# Reshaping a minibinder for a ribosome recycling factor domain

The target is a ribosome recycling factor domain-containing protein from Candidatus Colwellbacteria, possibly just one domain of it: MSNLSAFEQKLKIVTDGLREELSGIRTNRPTTKLVENVTVDYLGSILTIRQVATINIEPPRDIVITPWDKGALPMIEKALGEAGLGLSISPQGTIIRCKLPEMTQERVAELGKLVKSSAESSKIKIRMMRDEANKGVKDMKDEDEKFRTKESVQKQVDIANRTIESLVEAKLKEFQE

The starting design is a helical minibinder of 74 residues: SSRRNWTPKETHELKGVALMILASARGAVRKGMKEAREAGNRRAYRALRKADRGLTEILSDPAVFEQFADILRQ

Predicted structure:
């Protein structure tokens, strides 16, 4: 029984390791932090965009800036253009729309391959750990205990593999959003 | 007394008016500070600096700014 608890912990280390590895693969999502501290000269005062406008996020890649005074719109547009943020800046009537660039299809495919390769490496580790655990079970004398232990090892492996598949699915969805 | 809720558009417009009042006042104060310094008028400079600090505090604190905008609503 203590060997099964140690086995469960080893499986958790593998799945947690995959989770951490996948979290390091960044996605390009909008946040108000990208624009809110950009400074604007408005009526002789230097202010931040947060001080002159309402900022909203429109998924998947848009930041919408709505100046409280529409007279500020040209100065906000100028400030955003000069800030070099890598955003597409588009004035649209009384708002300014800032759009983050899309990942290319080539980049999405490349990252998808990386995710799947990392997951396969984790599944191989789990298969090796299962085989090692089953080797230890063969040395047990009690046939009822041997059967129950082998069944428990397989249950824990199945749970770990389902965790890996969930992590992969969630990460691949991030690339499409 | 009974208070009606302002729409997001009405609140937005009041913030625009409040911003225009405060920002233009601070701009004028800062221009006056420059002129007072160039003229060697230390008394005028100190008075304008105090006004600049007050206006900057209002503009920099969202809660104070919103309270100022709410006064305009009445």
């Amino acid at each position: 029984m203590s060997n099964l608890s140690a086995f469960e912990q080893k499986l958790k280390i593998v799945t947690d390791g995959l989770r951490e590895e996948l979290s390091g693969i960044r996605t390009n999502r909008p946040t108000t932090k990208l624009v809110e501290n950009v400074t604007v000269d408005y009526l002789g005062s230097i202010l931040t965009i947060r001080q002159v406008a309402t900022i909203n996020i429109e998924p998947p890649r848009d930041i919408v800036i709505t100046p409280w005074d529409k007279g500020a719109l040209p100065m906000i547009e100028k400030a955003l253009g000069e800030a070099g943020l890598g955003l597409s800046i588009s004035p649209q009537g009384t708002i300014i729309r800032c759009k983050l660039p899309e990942m290319t299809q080539e980049r999405v495919a490349e990252l998808g391959k990386l995710v799947k390769s990392s997951a396969e490496s984790s599944k191989i580790k789990i298969r090796m750990m299962r085989d090692e655990a089953n080797k230890g079970v063969k040395d047990m004398k009690d046939e009822d205990e041997k059967f129950r232990t082998k069944e428990s090892v397989q249950k824990q492996v199945d749970i770990a593999n389902r965790t890996i598949e969930s992590l992969v699915e969630a990460k691949l969805k991030e690339f499409q959003e | 007394s009974s208070r009606r809720n302002w729409t997001p558009k009405e609140t937005h417009e009041l913030k625009g008016v409040a911003l225009m009042i405060l920002a233009s006042a601070r701009g004028a104060v800062r221009k006056g500070m420059k002129e007072a310094r160039e003229a060697g008028n230390r008394r005028a400079y100190r008075a304008l600096r105090k006004a600049d600090r007050g206006l900057t505090e209002i503009l920099s604190d969202p809660a104070v700014f919103e309270q100022f905008a709410d006064i305009l609503r009445q």

The target's site includes Tyr42, Ser45, Leu47, Thr54, Thr66 and Pro67 in strands, Gln51 and Val52 in a helix, and Leu43, Trp68 and Asp69 in loops. The binder meets it mainly through helix 1, with Leu59 joining from helix 2 and Phe65 from helix 3.

Every structure and every effect on binding described here is computed rather than measured. Each step makes substitutions in the working design, the best one so far, and is compared with it.

## Step 1: Lys15 to Asp, Arg26 to Thr

Together, these helix 1 substitutions are predicted to be strongly deleterious. Lys15 originally lies against the target's Trp68, while Arg26 hydrogen-bonds to the target's Ser45 and Ile46 backbone. The variant cannot be placed reliably on the target. Both replacements are shorter and remove a positive charge, and either could be responsible.

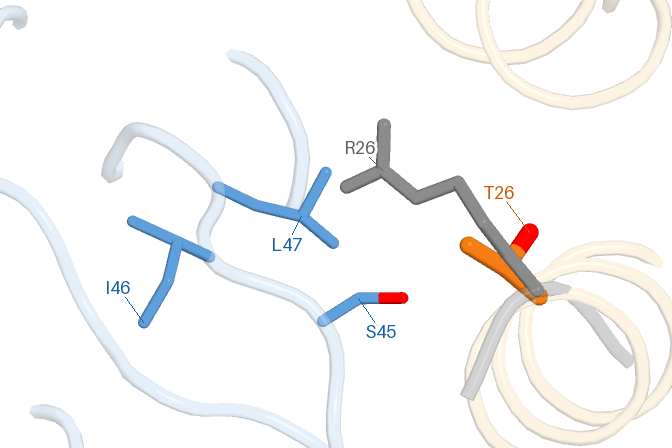
Arg26 to Thr, overlaid on the earlier pose near target Ser45, Ile46 and Leu47, with the old side chain gray, the new one orange and target residues blue. The close-ups each come from a single predicted structure, whose polar contacts are dashed; the discussion ignores those that don't recur across predictions.

## Step 2: His12 to Ile, Met20 to Arg

This pair is computed to be favorable and enters the working design. His12 packs against the target's Thr66 and Trp68 and hydrogen-bonds to the Pro67 backbone; isoleucine keeps only the Trp68 contact. Arg20 retains methionine's contact with target Leu43 and also reaches Asp69. A greasy side chain beside tryptophan and a positive one beside aspartate both make chemical sense, but their contributions cannot be separated.

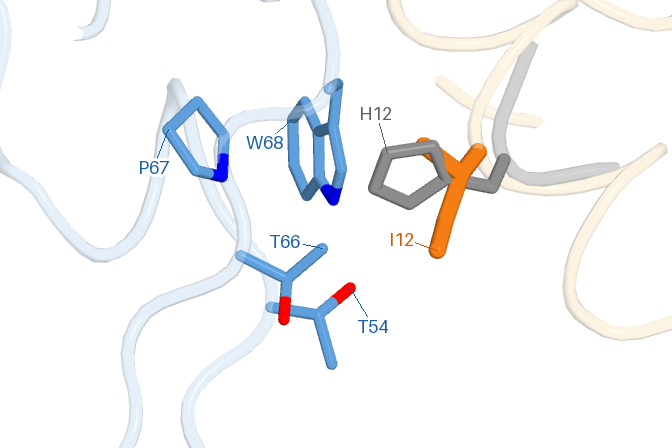
His12 to Ile, with target Thr54, Thr66, Pro67 and Trp68.

## Step 3: Lys15 to Arg

The swap is predicted to be neutral, so lysine stays. Both side chains rest on the target's Trp68, and their shared length and positive charge may suit its aromatic ring about equally. Elsewhere, the binder's Ser60 loses a hydrogen bond to target Gln51.

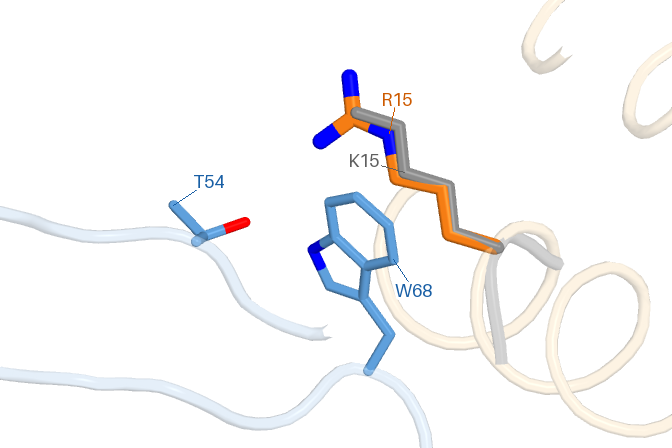
Lys15 to Arg, with target Thr54 and Trp68.

## Step 4: Lys15 to Met, Arg26 to Phe

By the model, this variant is much less likely to bind, and it is dropped. No dependable pose emerges. Methionine roughly matches lysine's length but brings no charge to the target's Trp68, and phenylalanine cannot make Arg26's side-chain hydrogen bonds around target Ser45. As in step 1, the two positions share the suspicion.

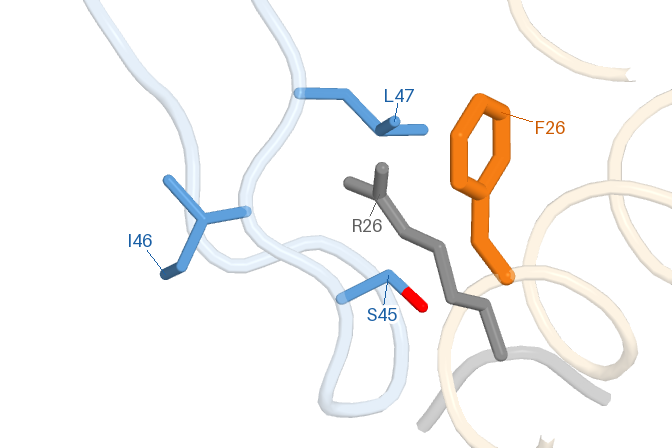
Arg26 to Phe, with target Ser45, Ile46 and Leu47.

## Step 5: Leu19 to His

This single substitution is computed to be highly unfavorable. The binder's Leu19 nestles against the target's Tyr42 and Val52, whereas the histidine variant has no convincing placement. A polar ring is probably a poor occupant for this hydrophobic patch, and leucine is retained.

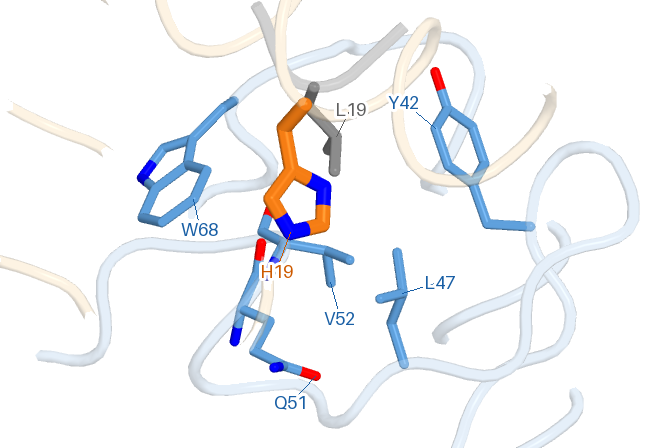
Leu19 to His, overlaid on the earlier pose near target Tyr42, Leu47, Gln51, Val52 and Trp68.

## Step 6: Ala23 to Met

The score is essentially unchanged, and alanine remains. Ala23 touches the target's Tyr42, and methionine extends that contact to Leu43. However, the binder's Arg20 and Ser24 lose their own packing on Leu43, and Arg26 loses its hydrogen bond to the target's Ile46 backbone. The long side chain may simply gain what its neighbors give up.

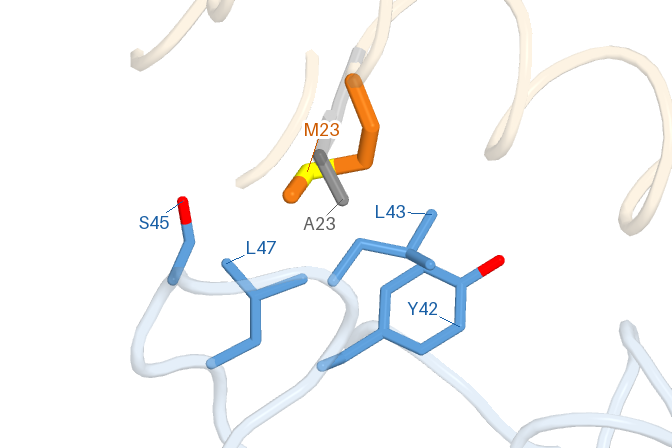
Ala23 to Met, with target Tyr42, Leu43, Ser45 and Leu47.

## Step 7: Arg20 to Gln, Ala23 to Gln, Ser24 to Lys, Ser60 to Thr

The combination is inferior by the score and is set aside. The binder adopts a different pose. Gln20 leaves the target's Leu43 and Asp69 for Arg50 and Gln51, hydrogen-bonding to the latter. Gln23 leaves Tyr42 to pack against target Arg50 and Thr54 and bond to the backbone of Arg50, Ala53 and Ile55.

Lys24 only grazes target Arg50, where serine had packed on Leu43, and Thr60 lacks serine's bond to Gln51. The new hydrogen bonds apparently do not repay the loss of the original arrangement.

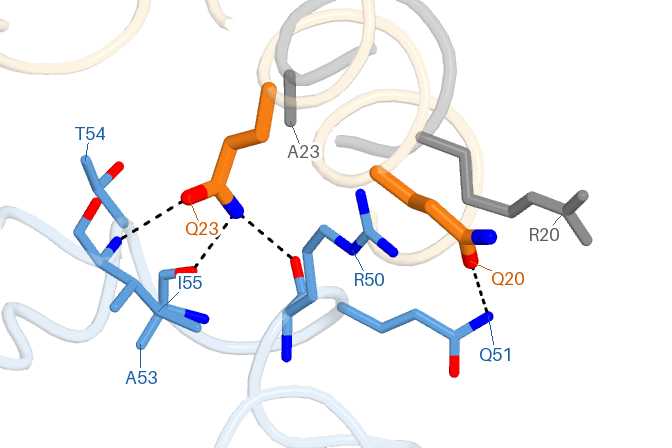
Ala23 to Gln and Arg20 to Gln, with the old binder overlaid on the new pose near target Arg50, Gln51, Ala53, Thr54 and Ile55.

## Step 8: Lys15 to Tyr

With tyrosine, the binder is predicted to bind more weakly, so Lys15 stays. Both residues pack against the target's Trp68, and the contacts alone do not explain the difference. Since arginine is tolerated, the tryptophan may prefer a flexible, positively charged partner to another ring.

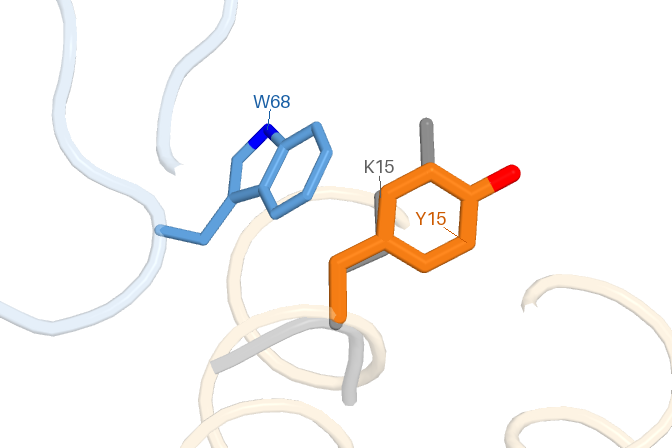
Lys15 to Tyr, with target Trp68.

## Step 9: Arg20 to His, Ala23 to His

The two histidines are predicted to be severely deleterious and are not kept. Arg20 had reached the target's Leu43 and Asp69, and Ala23 its Tyr42; now the binder finds no reliable pose. Two polar rings about a helical turn apart may fit badly around Tyr42 and Leu43, though neither is tested alone.

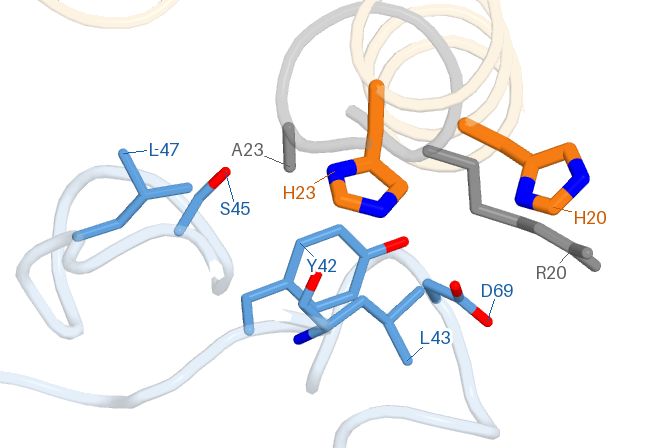
Ala23 to His and Arg20 to His, with target Tyr42, Leu43, Ser45, Leu47 and Asp69.

## Step 10: Gly16 to Tyr

Tyrosine here makes the design far less likely to bind, by the model. The binder's Gly16 only brushes the target's Trp68 and Asp69, yet replacing it leaves no credible pose. Having no side chain may be what lets helix 1 approach this loop closely. Glycine is retained.

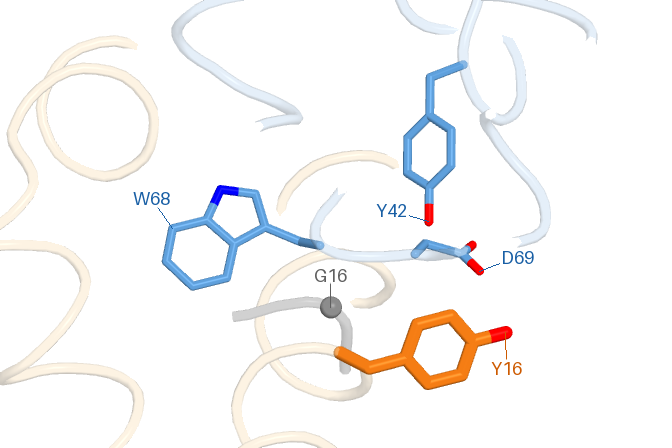
Gly16 to Tyr, with target Tyr42, Trp68 and Asp69.

## Step 11: Ala23 to Val

The valine variant is predicted to bind more tightly and becomes the working design. Val23 keeps alanine's contact with target Tyr42 and adds Leu43. Meanwhile, the binder's Arg20 stops packing on Leu43 and Asp69, and Ser24 on Leu43. Methionine reaches the same two target residues without a gain, which suggests that valine's compact, branched shape fits the space better.

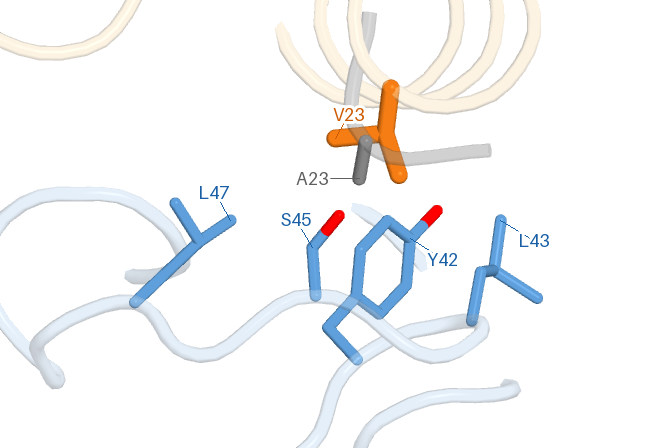
Ala23 to Val, with target Tyr42, Leu43, Ser45 and Leu47.

## Step 12: Lys9 to Glu, Ser24 to Thr, Ala47 to Glu, Ser60 to Asp

This set is superior by the score, and all four substitutions are carried forward. On helix 2, Ser60 is by now only skimming the target's Gln51, whereas Asp60 hydrogen-bonds to it; a carboxylate is a good acceptor for a glutamine amide. Binder position 24 stays in slight contact with target Leu43, and binder positions 9 and 47 have no lasting contact before or after. Asp60 offers the most visible explanation, but the set also makes the binder more negative overall, and no substitution is isolated.

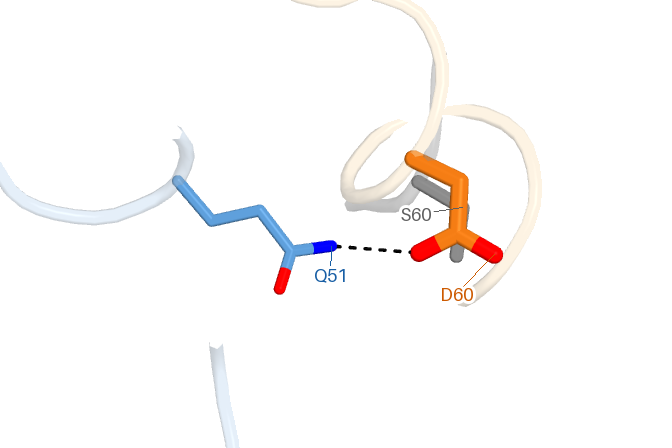
Ser60 to Asp, with target Gln51.

## Step 13: Ile12 to Val, Arg20 to Met, Arg26 to Gln, Phe65 to Met

These changes are computed to be very unfavorable and are discarded. In the working design, Arg20 forms a salt bridge with the target's Asp69; Met20 packs on Leu43 instead. Gln26 loses arginine's light touch on target Ser45 and Leu47. Val12 keeps the Thr66 and Trp68 contacts that Ile12 now makes, and Met65, like phenylalanine, rests on Trp68.

Elsewhere, the binder's Asp60 gains a backbone hydrogen bond to target Arg50, while Leu59 loses its own to Gln51 and Val23 slips off Leu43. No single cause can be picked out.

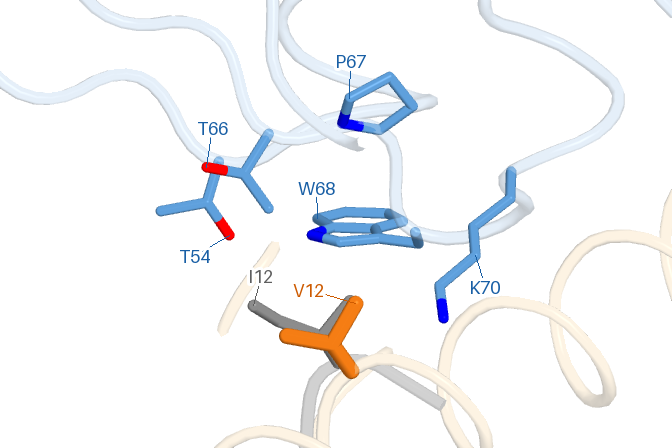
Ile12 to Val, with target Thr54, Thr66, Pro67, Trp68 and Lys70.

## Step 14: Arg20 to Tyr

Tyrosine is predicted to be neutral here, and Arg20 stays. The salt bridge to target Asp69 disappears, but the ring packs on Leu43, and the binder's Arg26 gains a hydrogen bond to target Ser45. These contacts may offset the loss, so the salt bridge appears replaceable.

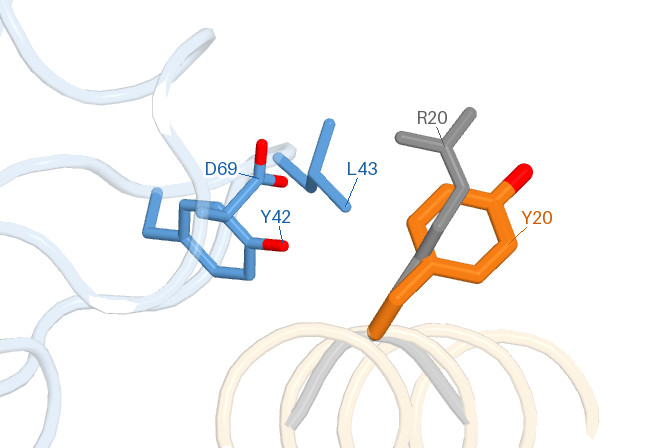
Arg20 to Tyr, with target Tyr42, Leu43 and Asp69.

## Step 15: Arg20 to Tyr, Arg26 to Phe

This pair is far inferior by the score and is not adopted. Tyr20 again trades target Asp69 for Leu43, while Phe26 only skims Ser45, without arginine's faint contact with Leu47. Because Tyr20 alone is neutral, the penalty points to Phe26, at least in this background. Arginine's charge or its ability to hydrogen-bond may matter more than its light contacts suggest.

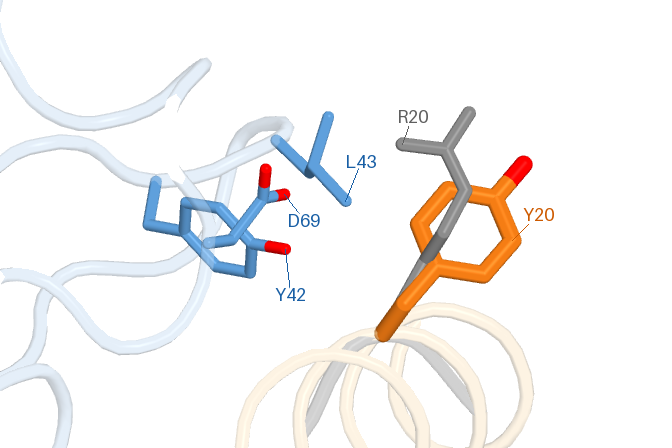
Arg20 to Tyr, with target Tyr42, Leu43 and Asp69.

## Step 16: Leu19 to Met, Leu59 to Met, Asp60 to Asn, Phe65 to Trp

The resulting binder is predicted to bind more weakly, and the working design stands. Met19 abandons the target's Tyr42 and Val52 for Leu47, Gln51 and Trp68. Met59 keeps the backbone hydrogen bond to target Gln51 and adds packing on Leu47. Asn60 still bonds to Gln51, Trp65 still meets Trp68, and Arg20 picks up Leu43. Leaving leucine's hydrophobic patch is a plausible cost, though the other substitutions could contribute.

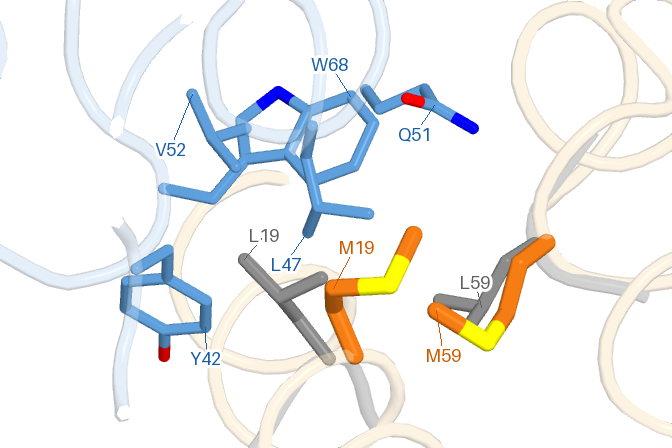
Leu19 to Met and Leu59 to Met, with target Tyr42, Leu47, Gln51, Val52 and Trp68.

## Step 17: Lys15 to Gly, Val23 to Ala

Trimming both side chains is computed to be strongly unfavorable, so neither change is kept. Gly15 scarcely reaches the target's Trp68, and Ala23 keeps Tyr42 but loses Leu43. The binder's Gly16 gains a backbone-to-backbone hydrogen bond with Trp68, Leu19 packs on that tryptophan, and Arg20 on Leu43. However, Ile12 loses target Thr66, and Leu59 its backbone bond to Gln51. Undoing step 11 probably explains part of the drop, and glycine may both uncover Trp68 and loosen the helix.

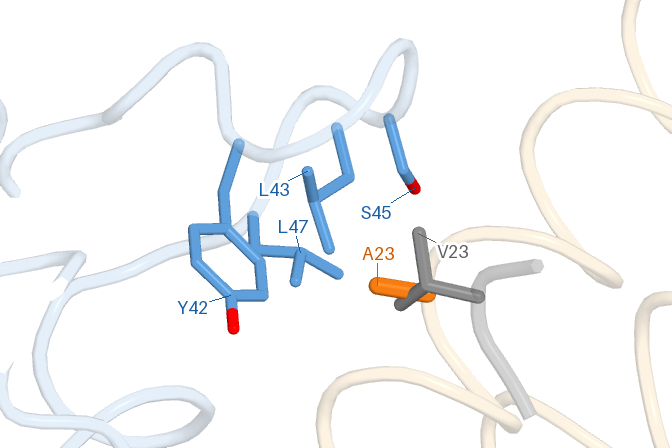
Val23 to Ala, with target Tyr42, Leu43, Ser45 and Leu47.

## What this target wants from a binder

The best design overall comes from step 12: SSRRNWTPEETIELKGVALRILVTARGAVRKGMKEAREAGNRRAYRELRKADRGLTEILDDPAVFEQFADILRQ

It carries Glu9, Ile12, Arg20, Val23, Thr24, Glu47 and Asp60 as its substitutions. By the model, it is far more likely to bind than the start, and its interface is predicted with confidence.

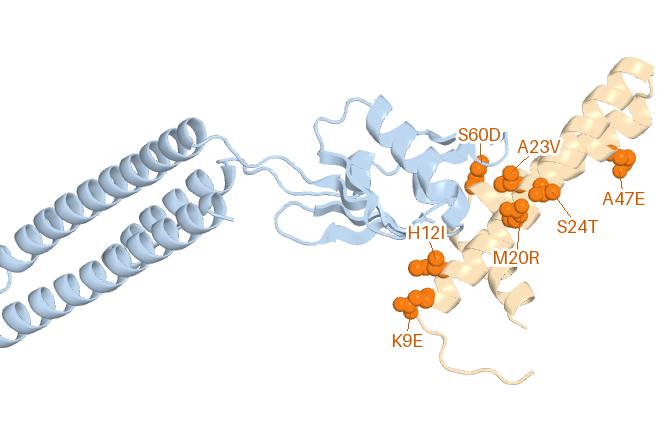
The whole final complex, with the target pale blue, the binder pale orange and side chains that differ from the start shown as orange spheres.

The predictions favor surrounding the target's Trp68 with the binder's Ile12, Phe65 and a long, positive side chain at position 15, either lysine or arginine. Beside the target's Tyr42, they favor compact hydrophobic residues: Leu19, which also meets Val52, and Val23, which also meets Leu43.

Polar contacts complete the modelled interface. The binder's Arg20 pairs with target Asp69, although tyrosine serves about as well, while Asp60 and the Leu59 backbone hydrogen-bond to target Gln51. Support for Ile12, Asp60 and Phe65 comes only from combined substitutions.

The predictions argue against bulk at binder position 16, histidine at 19 and tyrosine at 15. They also favor keeping Arg26, since every variant lacking it fares much worse, though always alongside other changes. Like Gly16, it suggests that a residue with little visible contact can still be costly to replace.